Biochemist: What surface of the target does this antibody Fv cover?

Structural biologist: A patch of strands, loops and neighbouring helices on a PadR-family transcriptional regulator from Bacillota. The structures and the direction of every binding change are computed, with no measurement to confirm them.

Biochemist: The target sequence is: MKSNPLTESTFYILLALASEPLHGYGIIKKVELLSENTIILAAGTLYGALENLKKSHLVDQMLIQDNSRRKVYQITDTGLEVLSHDYLRMKKLCLIAESILKKGEK

The starting binder is: VH: QVQLQESGPGLVKPSETLSLTCSVSGGSIIGYLWTWIRQPPGKGLEWVGYIYFSGKTTYNPSLKSRITISVAPSKNHFSLELTSMTAADTAVYYCARLPQSPRRGDSYWGQGTLVTVSS VL: DIVMTQSPVSLPVTPGEPASISCNSSQSLVYDDGDSGLDWYLQKPGQSPKLMIYLASNRAFGVPDRFSGSGSGTDFTLKISRVEAEDVGVYYCMQSYSLPITFGPGTRVDIK

Numbering runs sequentially along each chain. Binder residues carry HC or LC, for heavy or light chain, and unlabelled residues are the target's.

LC Asp33 grazes Gln61 and Lys71, while LC Ser96 touches Ile64 and hydrogen-bonds to the Leu63 and Gln65 backbone. What do LC Asp33Gln and LC Ser96Thr do to affinity?

Structural biologist: They leave predicted affinity about unchanged. The glutamine gains a hydrogen bond to Gln61 and the threonine gives up the one to Leu63, plausibly an even trade. The starting design remains the current lead.

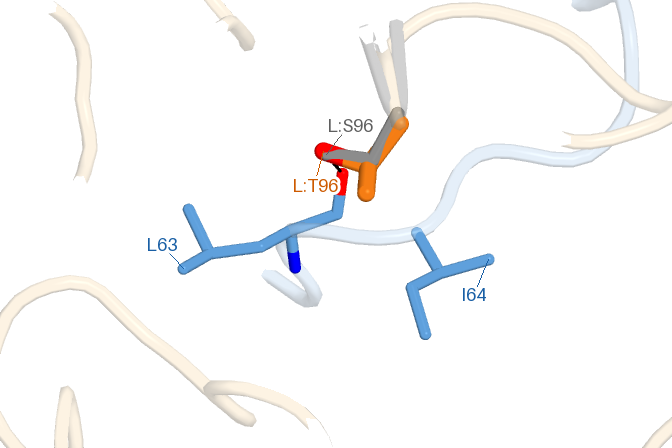
LC Ser96Thr beside Leu63 and Ile64, with the old side chain gray, the new one orange and target residues blue. Throughout, dashed lines are the polar contacts of just the one model drawn; the text counts only contacts that most of the models share.

Biochemist: HC Gly31 skims Gln74, Ile75, Asp77 and Leu80, and HC Arg104 hydrogen-bonds to Gln74. With HC Gly31Leu and HC Arg104His, is binding tighter, looser or the same?

Structural biologist: Looser, as modelled. The leucine meets Thr76, Asp77 and Leu80, but the histidine holds nothing steadily. HC Tyr52 also loses its bond to Leu17 and HC Phe53 leaves Leu80, so the added bulk may displace neighbours.

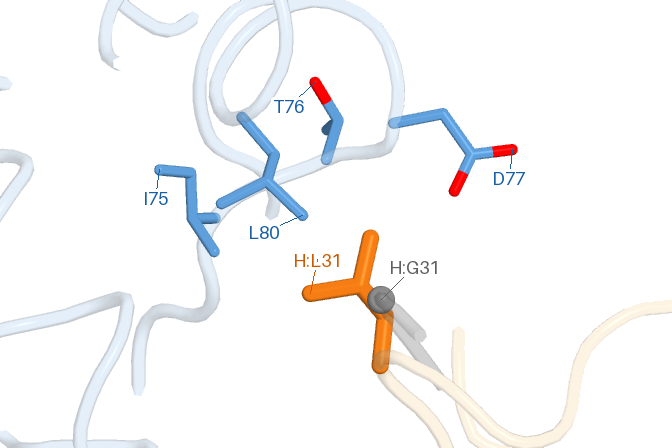
HC Gly31Leu near Thr76, Asp77 and Leu80.

Biochemist: HC Gln100 bonds through its backbone to Leu63 and Gln74, and LC Tyr97 brushes Gln65 and Ser68. Do HC Gln100Leu and LC Tyr97Phe improve on the current lead?

Structural biologist: Yes, predicted affinity is better, and both carry forward. The leucine keeps only the Leu63 bond. The phenylalanine lies against Gln65 and Arg69 and takes over the Gln65 backbone bond from LC Ser96. Without its hydroxyl the ring may settle closer, though either substitution could be responsible.

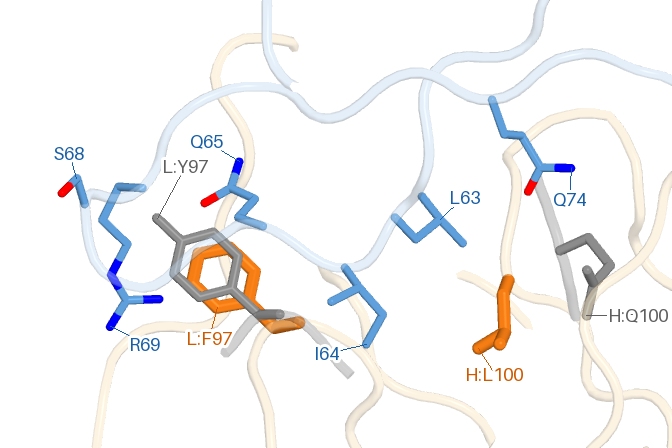
LC Tyr97Phe and HC Gln100Leu with Leu63, Gln65, Arg69 and Gln74.

Biochemist: HC Tyr52 bonds to the Leu17 and Ile75 backbone and rests against Ser19, Glu20, Pro21 and Gln74. HC Lys56 forms a salt bridge with Glu20. How would HC Tyr52Ala with HC Lys56His change the interaction?

Structural biologist: It is expected to weaken greatly, and no reliable bound arrangement emerges. Alanine lacks the ring and hydroxyl, and histidine is mostly uncharged, so both grips are probably lost.

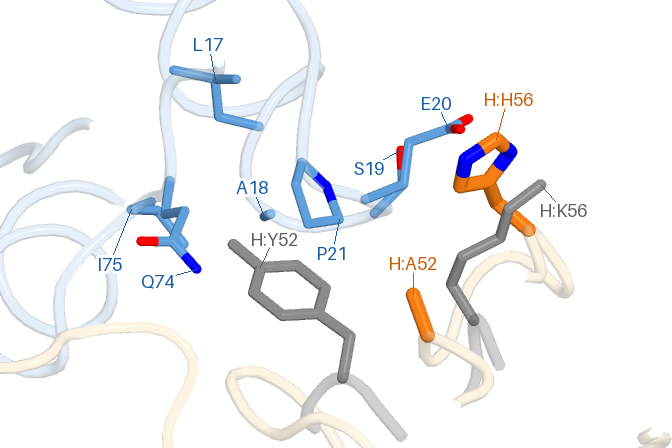
HC Tyr52Ala and HC Lys56His near Leu17, Glu20, Pro21 and Ile75.

Biochemist: HC Ser101 touches and hydrogen-bonds to Asp60, while HC Arg104 now has no stable partner. Could you check whether HC Ser101Thr with HC Arg104Ser gives the target a stronger partner?

Structural biologist: No, a much weaker one is predicted. The threonine touches Asp60 without the hydrogen bond, and the new serine engages nothing. Contacts hardly explain so large a drop, though losing positive charge near Asp60 and Asp77 may matter.

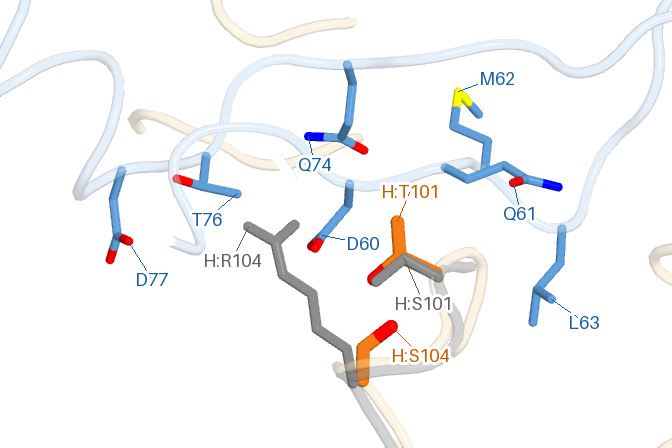
HC Ser101Thr and HC Arg104Ser near Asp60, Gln74 and Asp77.

Biochemist: Take HC Ser101Thr at that Asp60 contact again, with HC Pro102Ile, where the proline lies against Leu63. Is complex formation favoured or disfavoured?

Structural biologist: Favoured in the predictions, and this becomes the current lead. The threonine keeps the Asp60 bond and reaches Met62 and Gln74. The isoleucine touches Gln61 and Leu63 and bonds backbone to backbone with Gln61, plausibly because it has the amide hydrogen that proline lacks. Threonine is evidently acceptable in this company.

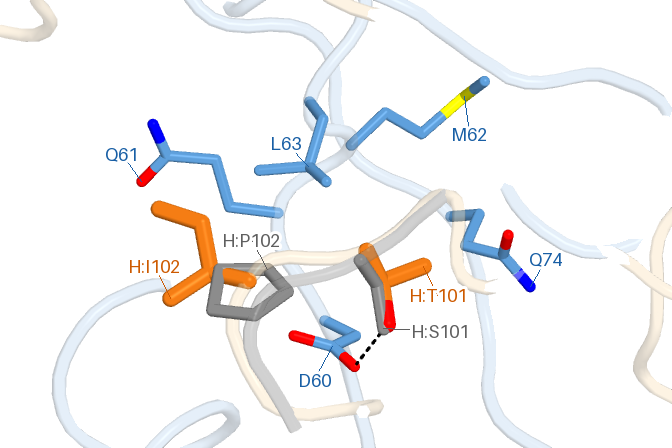
HC Ser101Thr and HC Pro102Ile along Asp60, Gln61, Met62 and Leu63.

Biochemist: The HC Gly31 backbone now bonds to Gln74, and HC Tyr50 only grazes Met62 and Ile64. Tell me what HC Gly31Ser and HC Tyr50Arg do to affinity.

Structural biologist: They lower it sharply in the model, which cannot place the antibody with confidence. Even serine may crowd the glycine's site, or arginine may be unwelcome beside those nonpolar residues.

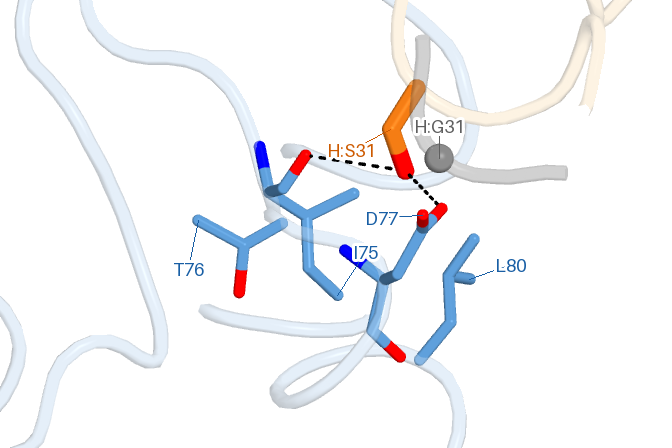
HC Gly31Ser near Ile75, Thr76, Asp77 and Leu80.

Biochemist: What is the verdict on HC Gly31Lys, at the same Gln74 contact, with LC Leu55Ala, where the leucine touches Leu63?

Structural biologist: Far looser predicted binding, with no trustworthy structure. Lysine might seem a match for nearby Asp77, but it may not fit, and alanine probably leaves Leu63 less covered.

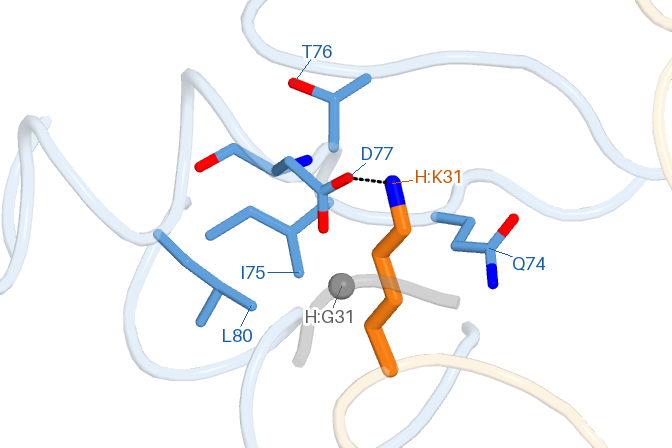
HC Gly31Lys near Gln74, Asp77 and Leu80.

Biochemist: HC Lys56 pairs with Glu20, and HC Thr101 bonds to Asp60 while touching Met62 and Gln74. Do HC Lys56Arg and HC Thr101Ile give better affinity?

Structural biologist: No, computed affinity is much poorer, and the binding mode is uncertain. Arginine preserves the charge, whereas isoleucine has no hydroxyl for Asp60. That makes isoleucine the likelier culprit, though it isn't isolated.

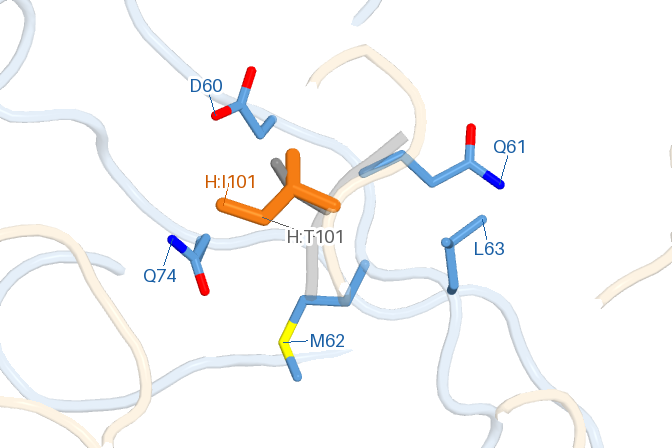
HC Thr101Ile near Asp60, Met62 and Gln74.

Biochemist: LC Tyr31 bonds to the Leu63 backbone and leans on Leu63 and Gln65. How would LC Tyr31Asp change things, together with HC Gly31Glu at the Gln74 contact?

Structural biologist: They would greatly weaken the modelled interaction. The glutamate sits against Asp77, where like charges should repel, and the aspartate only skims Gln61 and Gln65. HC Tyr32 loses its bond to Asp77 and HC Tyr52 its bond to Ile75. A new salt bridge from LC Asp33 to Lys71 apparently cannot compensate.

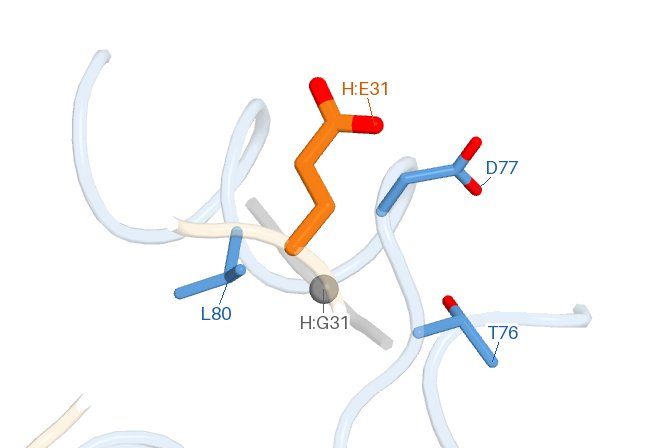
HC Gly31Glu beside Thr76, Asp77 and Leu80.

Biochemist: HC Tyr32 rests on Asp77 and hydrogen-bonds to it, and LC Leu55 touches Leu63. Do HC Tyr32Asn and LC Leu55Ile make a stronger partner?

Structural biologist: No, a weaker one, by prediction. Asparagine keeps the bond but not the ring's surface contact, isoleucine scarcely reaches Leu63, and HC Gly31 loses its Gln74 bond. Shape seems to count alongside hydrogen bonding.

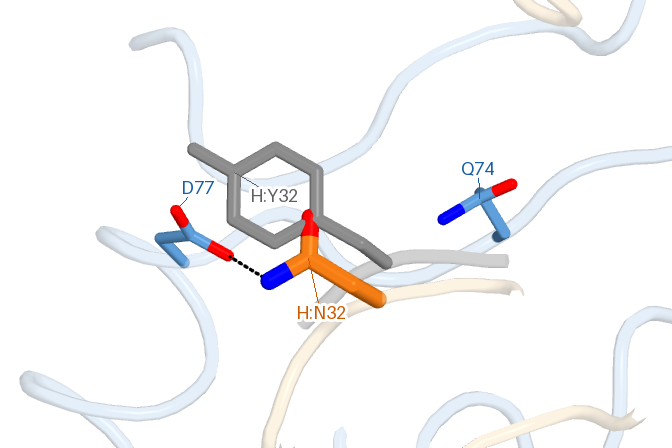
HC Tyr32Asn near Gln74 and Asp77.

Biochemist: HC Ile30 contacts Leu80, and HC Leu33 contacts Met62. Do HC Ile30Leu and HC Leu33Phe favour or disfavour the complex?

Structural biologist: They are computed to favour it, and both join the current lead. The phenylalanine spans Pro21, Met62 and Gln74, and HC Lys56 now touches Pro21 too. The new leucine only brushes Asp77 and Leu80, so the ring filling more space is the likelier explanation.

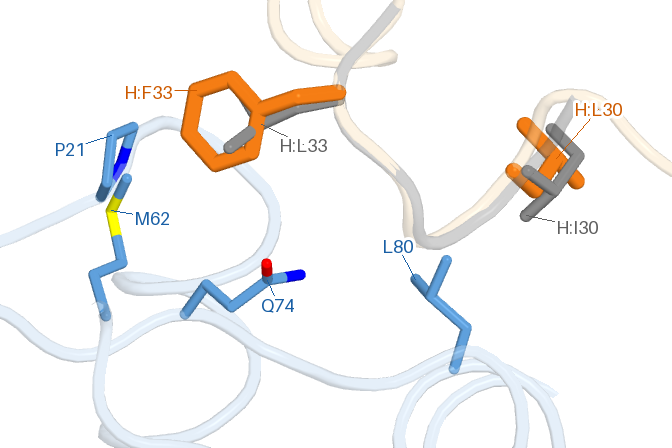
HC Leu33Phe and HC Ile30Leu with Pro21, Met62, Gln74 and Leu80.

Biochemist: HC Phe53 sits against Ala18, Ile75 and Leu80. HC Ile102 touches Gln61 and bonds to its backbone. What do HC Phe53Arg and HC Ile102Arg do to affinity?

Structural biologist: Predicted affinity falls steeply. HC Arg102 keeps the Gln61 contacts and touches Leu63. HC Arg53 bonds to the Ala18 backbone and still meets Leu80, but leaves Ile75, while HC Tyr52 loses its bonds to Leu17 and Ile75. Charge in that hydrophobic patch probably unsettles the loop.

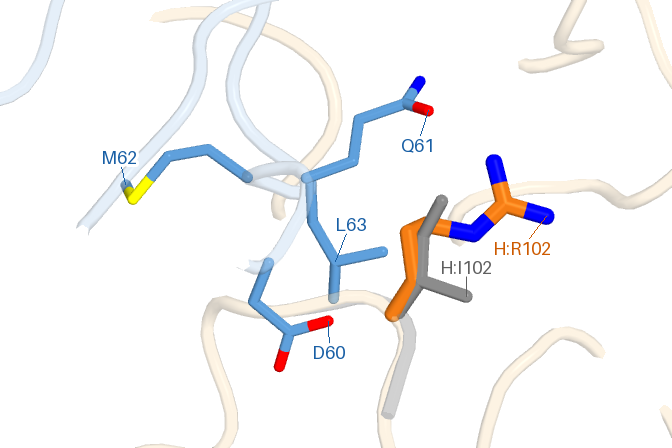
HC Ile102Arg beside Gln61, Met62 and Leu63.

Biochemist: HC Tyr32 holds Asp77, and HC Phe33 covers Pro21, Met62 and Gln74. With HC Tyr32Glu and HC Phe33Ile, tighter, looser or the same?

Structural biologist: Much looser, as modelled. The glutamate brings negative charge close to Asp77, and the isoleucine retains only Met62. Repulsion and lost coverage probably both contribute.

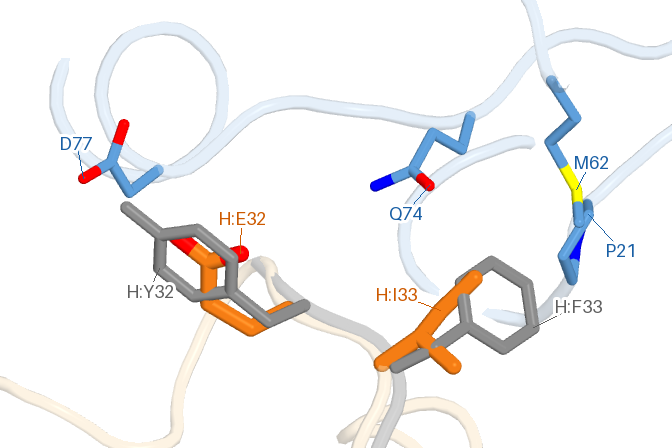
HC Phe33Ile and HC Tyr32Glu with Pro21, Met62, Gln74 and Asp77.

Biochemist: HC Tyr50 is marginal against Met62 and Ile64, and HC Arg104 now forms a salt bridge with Asp77. Do HC Tyr50His and HC Arg104Asn give better affinity than the current lead?

Structural biologist: No, expected affinity is poorer. Neither new residue makes a lasting contact. The missing salt bridge is a plausible cause, in keeping with the other designs that remove this arginine.

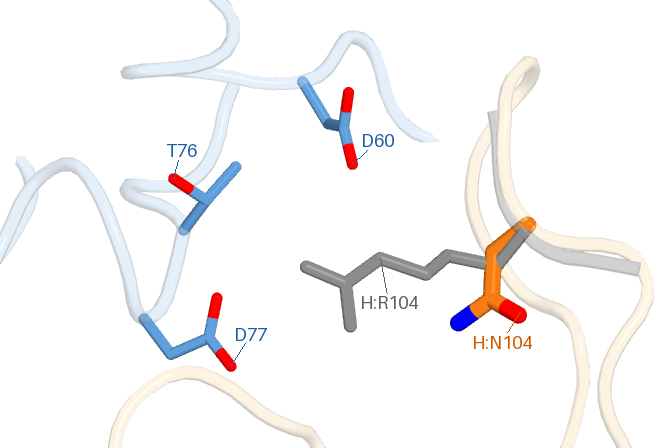
HC Arg104Asn near Asp60, Thr76 and Asp77.

Biochemist: HC Phe53 occupies the patch of Ala18, Ile75 and Leu80, and LC Ser98 grazes Ile64. How would HC Phe53Gln and LC Ser98Thr change the interaction?

Structural biologist: They would weaken it substantially, the model predicts. The threonine stays peripheral, near Ile64 and Gln65. The glutamine bonds to the Ala18 backbone but gives up the nonpolar contacts. As with arginine, a hydrogen bond seems a poor exchange for the ring.

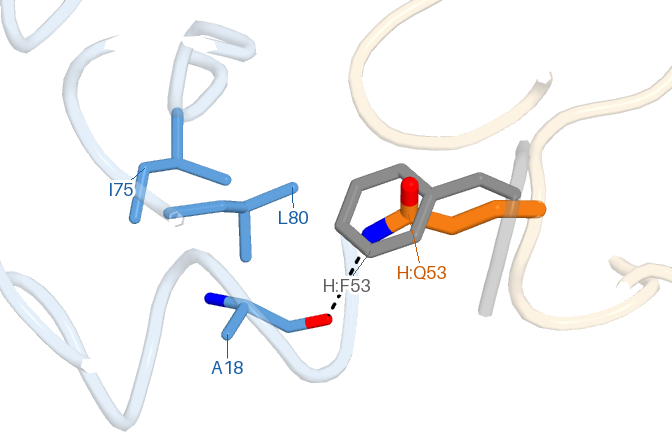
HC Phe53Gln facing Ala18, Ile75 and Leu80.

Biochemist: HC Gly31 bonds to Gln74, and HC Tyr32 to Asp77. Would HC Gly31Leu with HC Tyr32Asn give the target a stronger partner?

Structural biologist: No, a far weaker one is predicted, without a dependable structure. Each substitution also appears in an earlier losing design, and crowding one position while shrinking the next may unseat the loop.

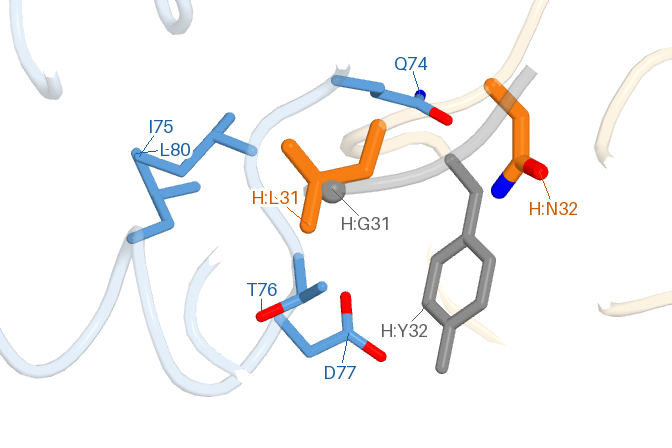
HC Gly31Leu and HC Tyr32Asn near Gln74, Asp77 and Leu80.

Biochemist: HC Tyr52 bonds to Leu17 and Ile75 while covering Ser19 to Pro21 and Gln74. HC Leu100 bonds to the Leu63 backbone. Is the complex favoured by HC Tyr52Asn with HC Leu100Met?

Structural biologist: It is strongly disfavoured in the predictions, and no convincing arrangement appears. Methionine could keep a backbone bond, so I suspect the asparagine, which, like alanine, lacks tyrosine's reach and flat surface.

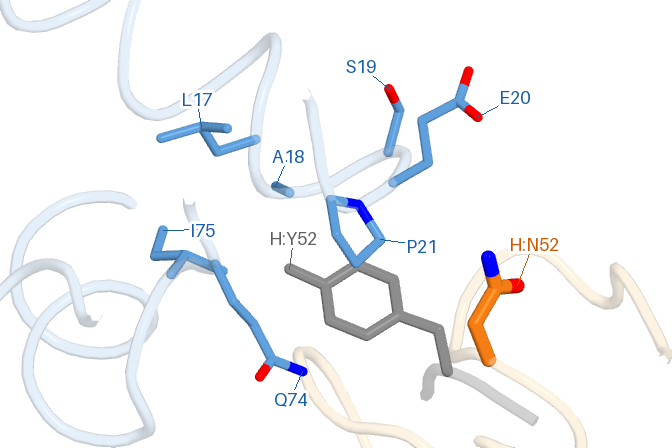
HC Tyr52Asn near Leu17, Ser19, Glu20, Pro21 and Ile75.

Biochemist: Which design is best overall?

Structural biologist: The one combining HC Ile30Leu, HC Leu33Phe, HC Gln100Leu, HC Ser101Thr, HC Pro102Ile and LC Tyr97Phe. It is predicted to bind far better than the start, with a confidently modelled interface.

Its sequence is: VH: QVQLQESGPGLVKPSETLSLTCSVSGGSILGYFWTWIRQPPGKGLEWVGYIYFSGKTTYNPSLKSRITISVAPSKNHFSLELTSMTAADTAVYYCARLPLTIRRGDSYWGQGTLVTVSS VL: DIVMTQSPVSLPVTPGEPASISCNSSQSLVYDDGDSGLDWYLQKPGQSPKLMIYLASNRAFGVPDRFSGSGSGTDFTLKISRVEAEDVGVYYCMQSFSLPITFGPGTRVDIK

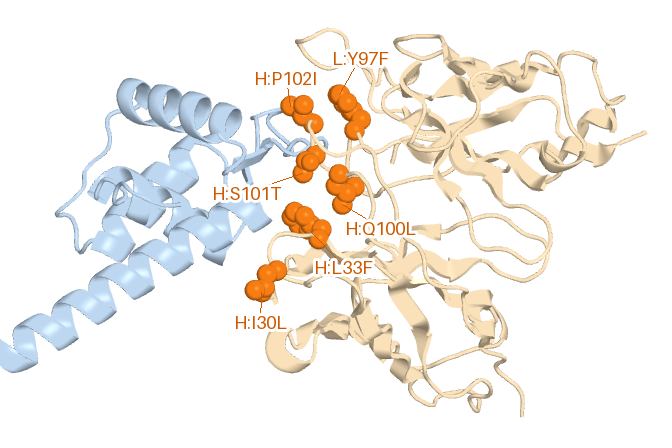
The whole final complex, with the target pale blue, the binder pale orange and side chains that differ from the start as orange spheres.

Biochemist: So what does this target want from a binder?

Structural biologist: The substitutions come in pairs, so individual credit is inferred. The predictions favour aromatic rings at HC Tyr52 between Leu17 and Ile75, HC Phe53 on the hydrophobic patch around Leu80, HC Phe33 over Pro21 and Met62, and HC Tyr32 against Asp77.

Along Asp60 to Gln65, they favour a hydroxyl at HC Thr101 and backbone pairing from HC Leu100, HC Ile102 and LC Phe97, with LC Tyr31 and LC Leu55 covering Leu63. Positive charges at HC Lys56 and HC Arg104 complement Glu20 and Asp77.

They disfavour adding a side chain at HC Gly31, putting acidic residues near Asp77, and trading those rings for smaller or polar side chains, even ones that offer a hydrogen bond.